The target was a YozE family protein from Streptomyces, possibly a single domain of it. The site was a mostly helical surface, rich in acidic side chains, with a few basic and hydrophobic ones among them.

Target sequence: MSFRAWLVTNHAGEQSPLGDVARDVRDDDEWPDIQFESLREYLEYLNSQDASEDVLDLIEEAWGQYKERDR

Starting minibinder, 78 residues: SREELERFIEALFPILEPVIDIAPSEDPELDARAKKLHRFLVRNAGGPISEEELEELRREFFELLEKFLRRKAAEEEQ

Predicted complex (target, then binder):
């Protein structure tokens, strides 16, 4: 499962800043067709979309959860 | 040159990302510094970087690399 799909599945229903980010990621119809495989690729894309520092911080935290998800 | 700068920056990412994947409880200072440097590269890799910023980037990177390699060497002794 990709990080984007995981983020949407796990957080898009939350009433929280991370939930807001997950819903924005879900609804982003400009998301490239390329499958991202690294944190760098996600941060570069979101930075290109003028995402705030708070959004990038939330993505970094969620990435850590994603890397640990099968423990 | 720009090409050399770009190659240097591209080489840093695969070195930094394993450092970032270390659990923060293992070495929180190293983790925080690696994340800060990684975020800086993400923001600036495609744009101009001043000579002053490049010198600081180089200095910070080699300090992080030395700490990371020293940590890895200690783990292998066990």
């Amino acid at each position: 499962m990709s990080f984007r799909a995981w983020l949407v599945t796990n957080h898009a229903g939350e009433q929280s800043p991370l939930g807001d980010v997950a819903r924005d990621v879900r609804d982003d119809d400009e998301w490239p067709d390329i499958q991202f495989e690294s944190l760098r690729e996600y941060l570069e894309y979101l930075n290109s979309q003028d995402a705030s520092e708070d959004v990038l911080d939330l993505i970094e935290e969620a990435w850590g959860q994603y890397k640990e998800r099968d423990r | 040159s720009r090409e050399e700068l770009e190659r240097f920056i591209e080489a840093l990412f695969p070195i930094l990302e394993p450092v970032i994947d270390i659990a923060p409880s293992e070495d929180p200072e190293l983790d925080a510094r690696a994340k800060k440097l990684h975020r800086f590269l993400v923001r600036n890799a495609g744009g101009p970087i001043s000579e002053e910023e490049l010198e600081e980037l180089r200095r910070e990177f080699f300090e992080l690399l030395e700490k990371f390699l020293r940590r890895k060497a200690a783990e292998e002794e066990q």

The structures and binding outcomes here were all computed predictions, not experimental measurements. Each trial was built on, and compared with, the best design up to that point, called the working design.

Trial 1 made E10D+E17L in the binder's first helix, shortening one acid and replacing another with a hydrophobic residue. The starting design had no reliable placement on the target, so neither glutamate had assignable contacts. The pair ranked worse. The variant could not be placed either, leaving no structural explanation.

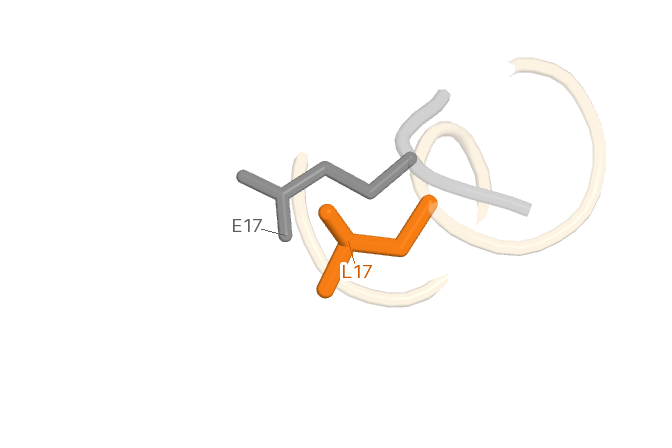
E17L is shown with the old side chain gray and the new one orange; target residues, blue in these close-ups, are too distant to appear here. The close-ups each come from a single predicted structure, whose polar contacts are dashed; the text follows the consensus of the predictions, so the two can differ.

Trial 2, E17D+R43Q, shortened binder Glu17 and removed the charge of Arg43 in helix 2, both still without defined partners. Predicted binding was weaker. With the complex again unresolved, neither change could be singled out.

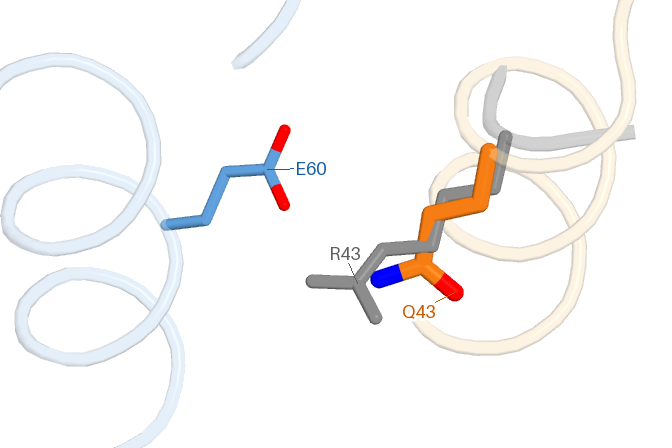
R43Q is shown near target Glu60.

Trial 3 trimmed a leucine in the binder's helix 3, also without assignable contacts, through L64A. The calculation strongly favored it, and it entered the working design. The binder now had a defined placement, although Ala64 made no consistent contact with the target. The effect was presumably indirect, perhaps through the packing of the binder's own helices.

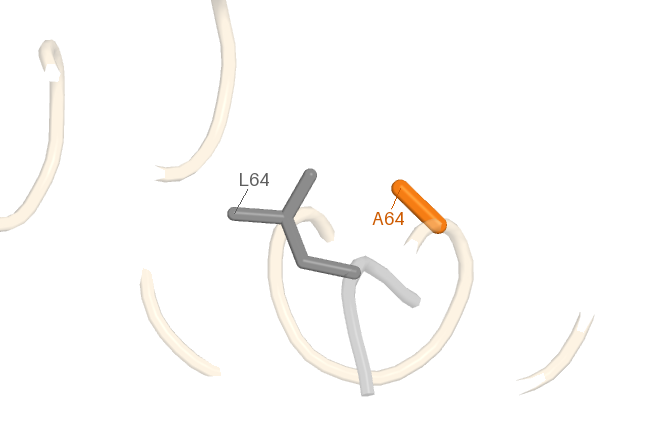
L64A is shown with no target residue close enough to draw.

Trial 4 was E17V. In the working design, binder Glu17 hydrogen-bonded to the backbone of target Leu39 and Arg40 and rested against Arg40. Valine ranked far worse, and the binder lost its defined placement. A short, branched hydrocarbon side chain cannot form those hydrogen bonds, which probably accounted for the loss.

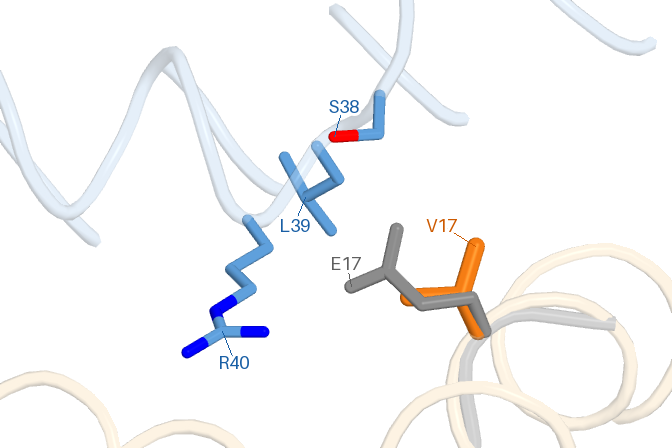
E17V is shown beside target Ser38, Leu39 and Arg40.

Trial 5, E17M, put a flexible, uncharged side chain in place of the same backbone-bonding glutamate. Predicted binding was much weaker, and no dependable complex emerged. Methionine has roughly the reach of glutamate, suggesting that length without the carboxylate was insufficient.

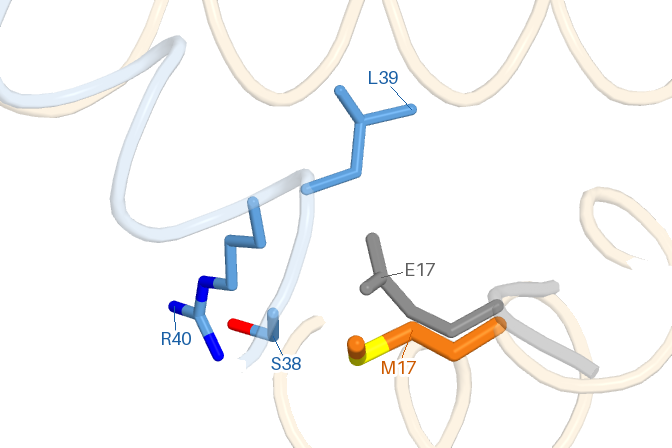
E17M is shown with target Ser38, Leu39 and Arg40.

Trial 6 combined F13Y+R43T. Binder Phe13 lay against target Arg40, while binder Arg43 leaned on target Glu53 and formed a salt bridge with it. The pair was predicted to be beneficial, and both changes joined L64A in the working design. Tyr13 kept the contact with Arg40, whereas Thr43 only grazed target Asn47, Glu53 and Leu56. That salt bridge was apparently dispensable, but the contacts did not explain the gain or show which change supplied it.

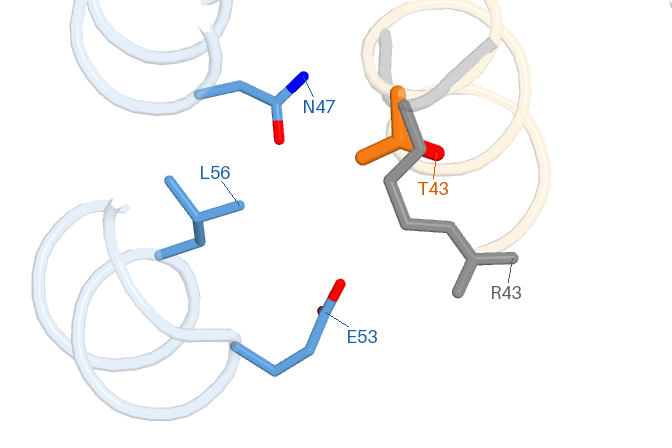
R43T is shown facing target Asn47, Glu53 and Leu56.

Trial 7 was S25D+V42L. Binder Ser25 brushed target Glu68 and Arg71, and binder Val42 sat against target Leu43 and Glu44. The combination was strongly disfavored and left the binder's position uncertain. Leucine may have crowded a spot that suited valine, or the new aspartate may have been repelled by Glu68; the trial could not separate the two.

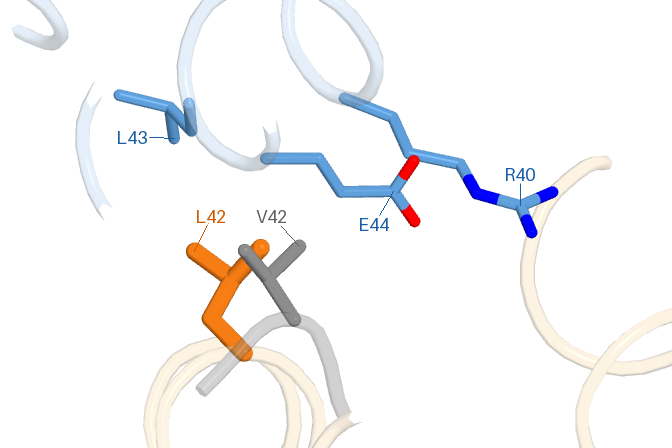
V42L is shown with target Arg40, Leu43 and Glu44.

Trial 8 applied E17M to the updated working design, where binder Glu17 still hydrogen-bonded to the main chain of target Leu39 and Arg40. It ranked far worse and gave no trustworthy arrangement. The changes at binder positions 13 and 43 had seemingly not relieved the need for those bonds.

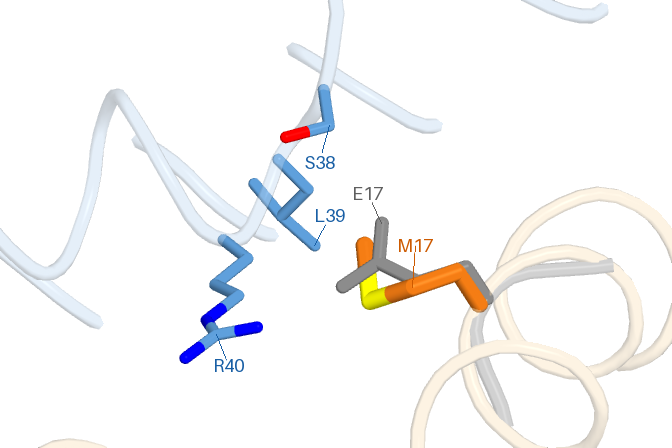
E17M is shown next to target Ser38, Leu39 and Arg40.

Trial 9 exchanged one positive residue for another with R39K. Binder Arg39, in helix 2, formed salt bridges with target Glu53, Asp57 and Glu60 and lay across Leu56. The change was predicted to be highly deleterious, and the complex became poorly defined. Arginine's broad guanidinium group can engage several carboxylates at once, which lysine's single amino group probably could not reproduce.

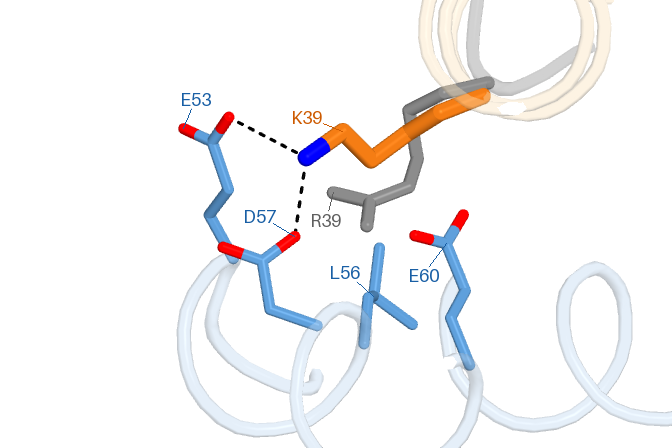
R39K is shown among target Glu53, Leu56, Asp57 and Glu60.

Trial 10, V42E, introduced an acid where binder Val42 met target Leu43 and Glu44. Predicted binding was far weaker, with no settled placement. The likely cost was a charge pressed against a leucine and next to another negative side chain.

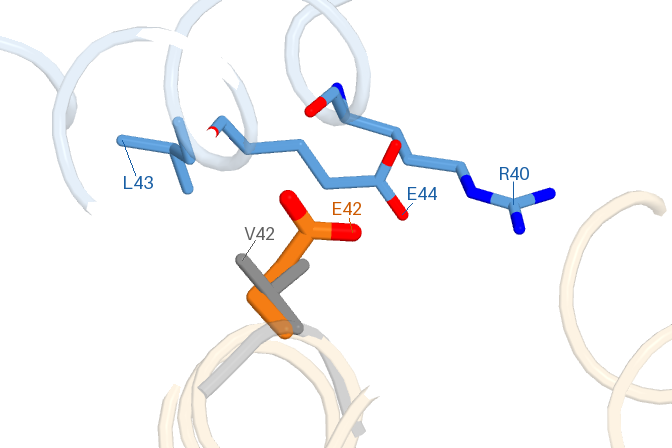
V42E is shown beside target Arg40, Leu43 and Glu44.

Trial 11, E17Y, placed an aromatic ring and a hydroxyl where binder Glu17 bonded to the backbone of target Leu39 and Arg40. The calculation heavily disfavored it, and no new contacts could be assigned. Tyrosine can hydrogen-bond, but its bulk and neutral hydroxyl were probably poor substitutes for a compact carboxylate.

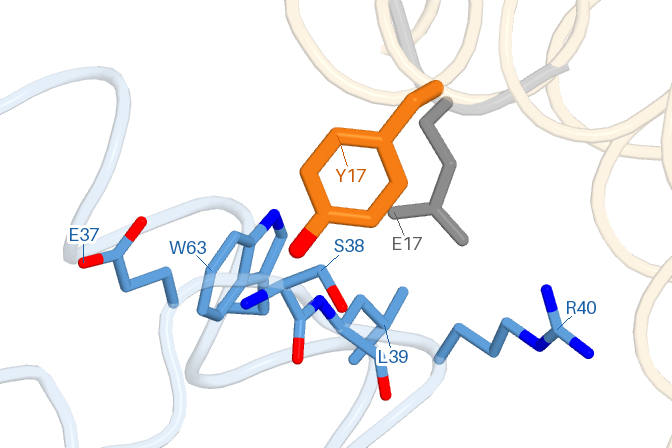
E17Y is shown with target Glu37, Ser38, Leu39, Arg40 and Trp63.

Trial 12, E10A, cut back binder Glu10, which formed a salt bridge with target Arg40. The variant ranked far worse. The binder still had a defined position, but Ala10 made no lasting contact with the target, pointing to the lost charge pair as the cause.

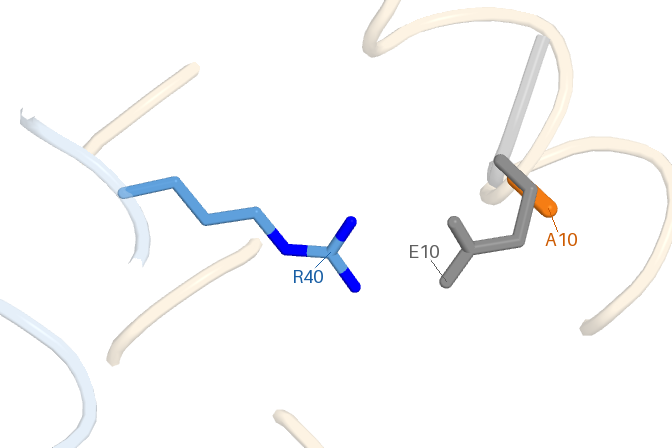
E10A is shown opposite target Arg40.

Trial 13 was Y13K, replacing the binder ring that rested on target Arg40. Predicted binding became much weaker, and the binder could no longer be placed reliably. An aromatic face suits the flat, positive end of arginine, so lysine plausibly traded a useful contact for charge repulsion.

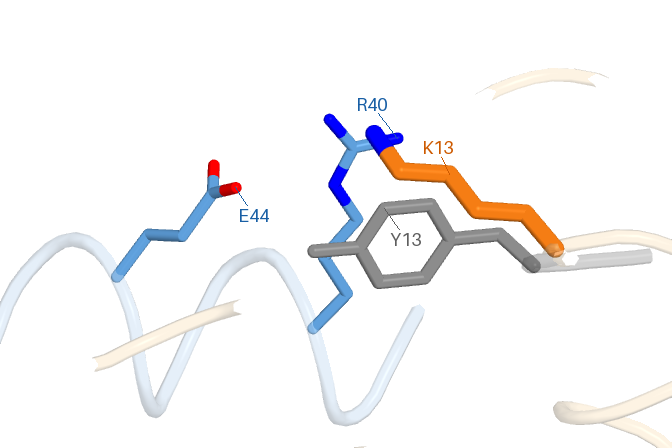
Y13K is shown near target Arg40 and Glu44.

Trial 14 made P24Y in helix 1, where binder Pro24 had no persistent contact with the target. It ranked far better and was added to the working design. Tyr24 hydrogen-bonded to target Glu61 and lay along Glu61, Gly64, Gln65 and Glu68, while binder Ile20 gained a contact with target Leu39. Glycine leaves an open patch on a helix surface, and the ring likely covered it, extending the interface. Removing proline may also have eased the binder's helix.

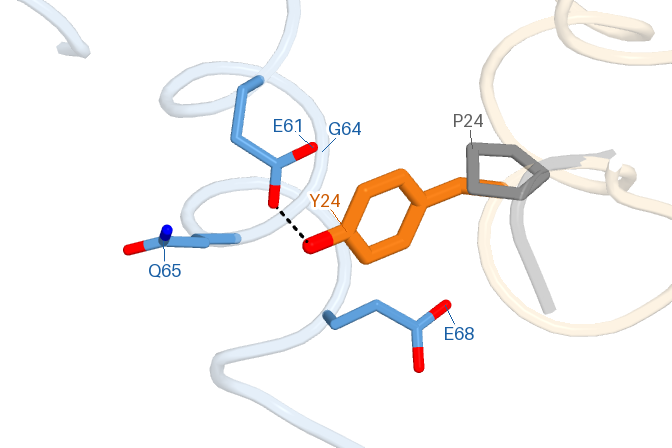
P24Y is shown with target Glu61, Gly64, Gln65 and Glu68.

Trial 15, Y24K, put a positive side chain in place of the tyrosine that contacted target Glu61, Gly64, Gln65 and Glu68. It was predicted to be strongly deleterious. Lys24 only skimmed Glu61, Gly64 and Gln65. Elsewhere, binder Glu17 and Ile20 stopped packing against target Arg40 and Leu39, respectively, and binder Asp21 lost its hydrogen bond to target Trp63. The ring thus seemed to steady the wider interface in a way that a complementary charge did not.

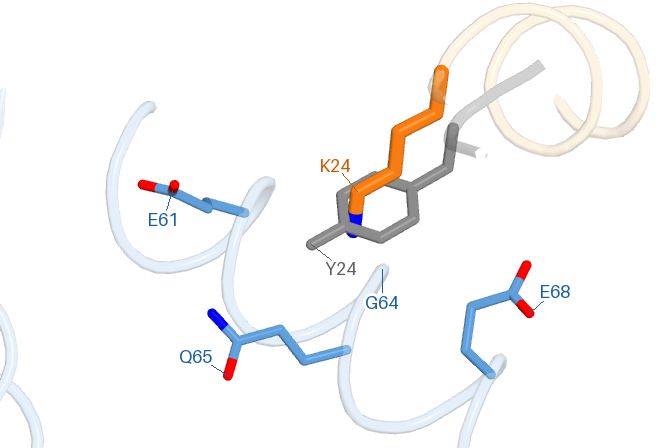
Y24K is shown facing target Glu61, Gly64, Gln65 and Glu68.

Trial 16 was H38E in helix 2, where binder His38 nestled against target Leu39 and Arg40. The change was sharply disfavored, and the modeled complex was unreliable. Although an acid might have paired with Arg40, it probably packed less well against Leu39 than the ring did, and binder Glu10 and Glu17 already brought negative charge to this area.

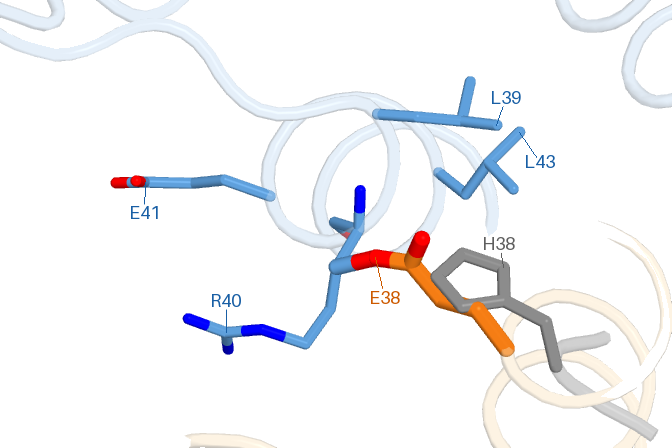
H38E is shown with target Leu39, Arg40, Glu41 and Leu43.

Trial 17, E17I, replaced binder Glu17, which at this stage touched target Arg40 and hydrogen-bonded to its backbone. Isoleucine ranked far worse, with no credible placement. Like valine, methionine and tyrosine, it lacked a carboxylate. Arg40 lies near the start of a target helix, where exposed backbone NH groups would be expected to welcome one.

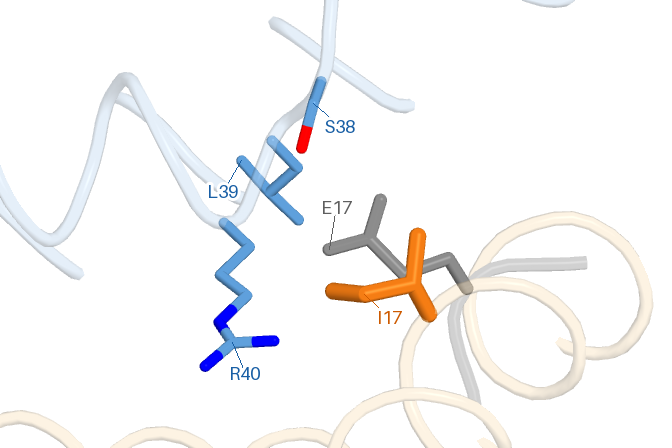
E17I is shown beside target Ser38, Leu39 and Arg40.

The best design overall came from trial 14 and carried F13Y+P24Y+R43T+L64A. It ranked far better than the start, and its interface was predicted with confidence.

Final sequence: SREELERFIEALYPILEPVIDIAYSEDPELDARAKKLHRFLVTNAGGPISEEELEELRREFFEALEKFLRRKAAEEEQ

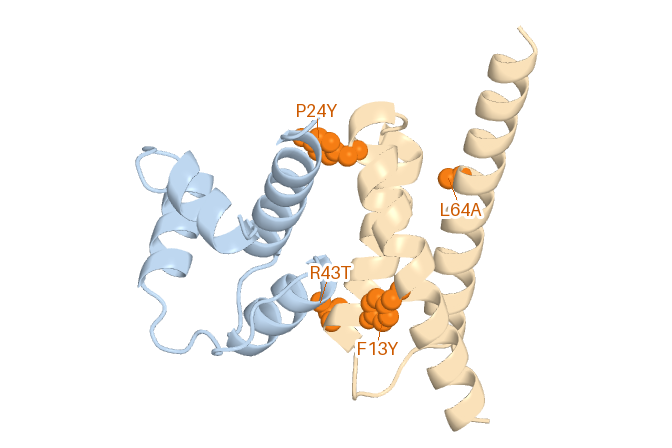
The final complex is shown with the target pale blue, the binder pale orange and the side chains that differ from the start as orange spheres.

Against this target, the predictions favored an interface carried by the binder's first two helices. Around target Arg40, they favored binder Glu10 for a salt bridge, an aromatic ring at 13, Glu17 for backbone hydrogen bonding, and His38 for packing that extended to target Leu39. Elsewhere they favored arginine at binder position 39 against target Asp57 and Glu60, a compact hydrophobic valine at 42 against target Leu43, and tyrosine at 24 over target Gly64. Binder Ile20 on target Leu39, Asp21 with target Trp63 and Lys67, and Lys35 on target Glu60 completed the modeled interface, though none of the three was varied. Outside the interface, alanine was preferred to leucine at binder position 64.

The changes to avoid, by the same predictions, were hydrophobic or aromatic replacements for binder Glu17, loss of the acid at 10, lysine for Arg39, and charged residues in place of the packing side chains at 13, 24, 38 and 42, even where an opposite charge lay nearby on the target.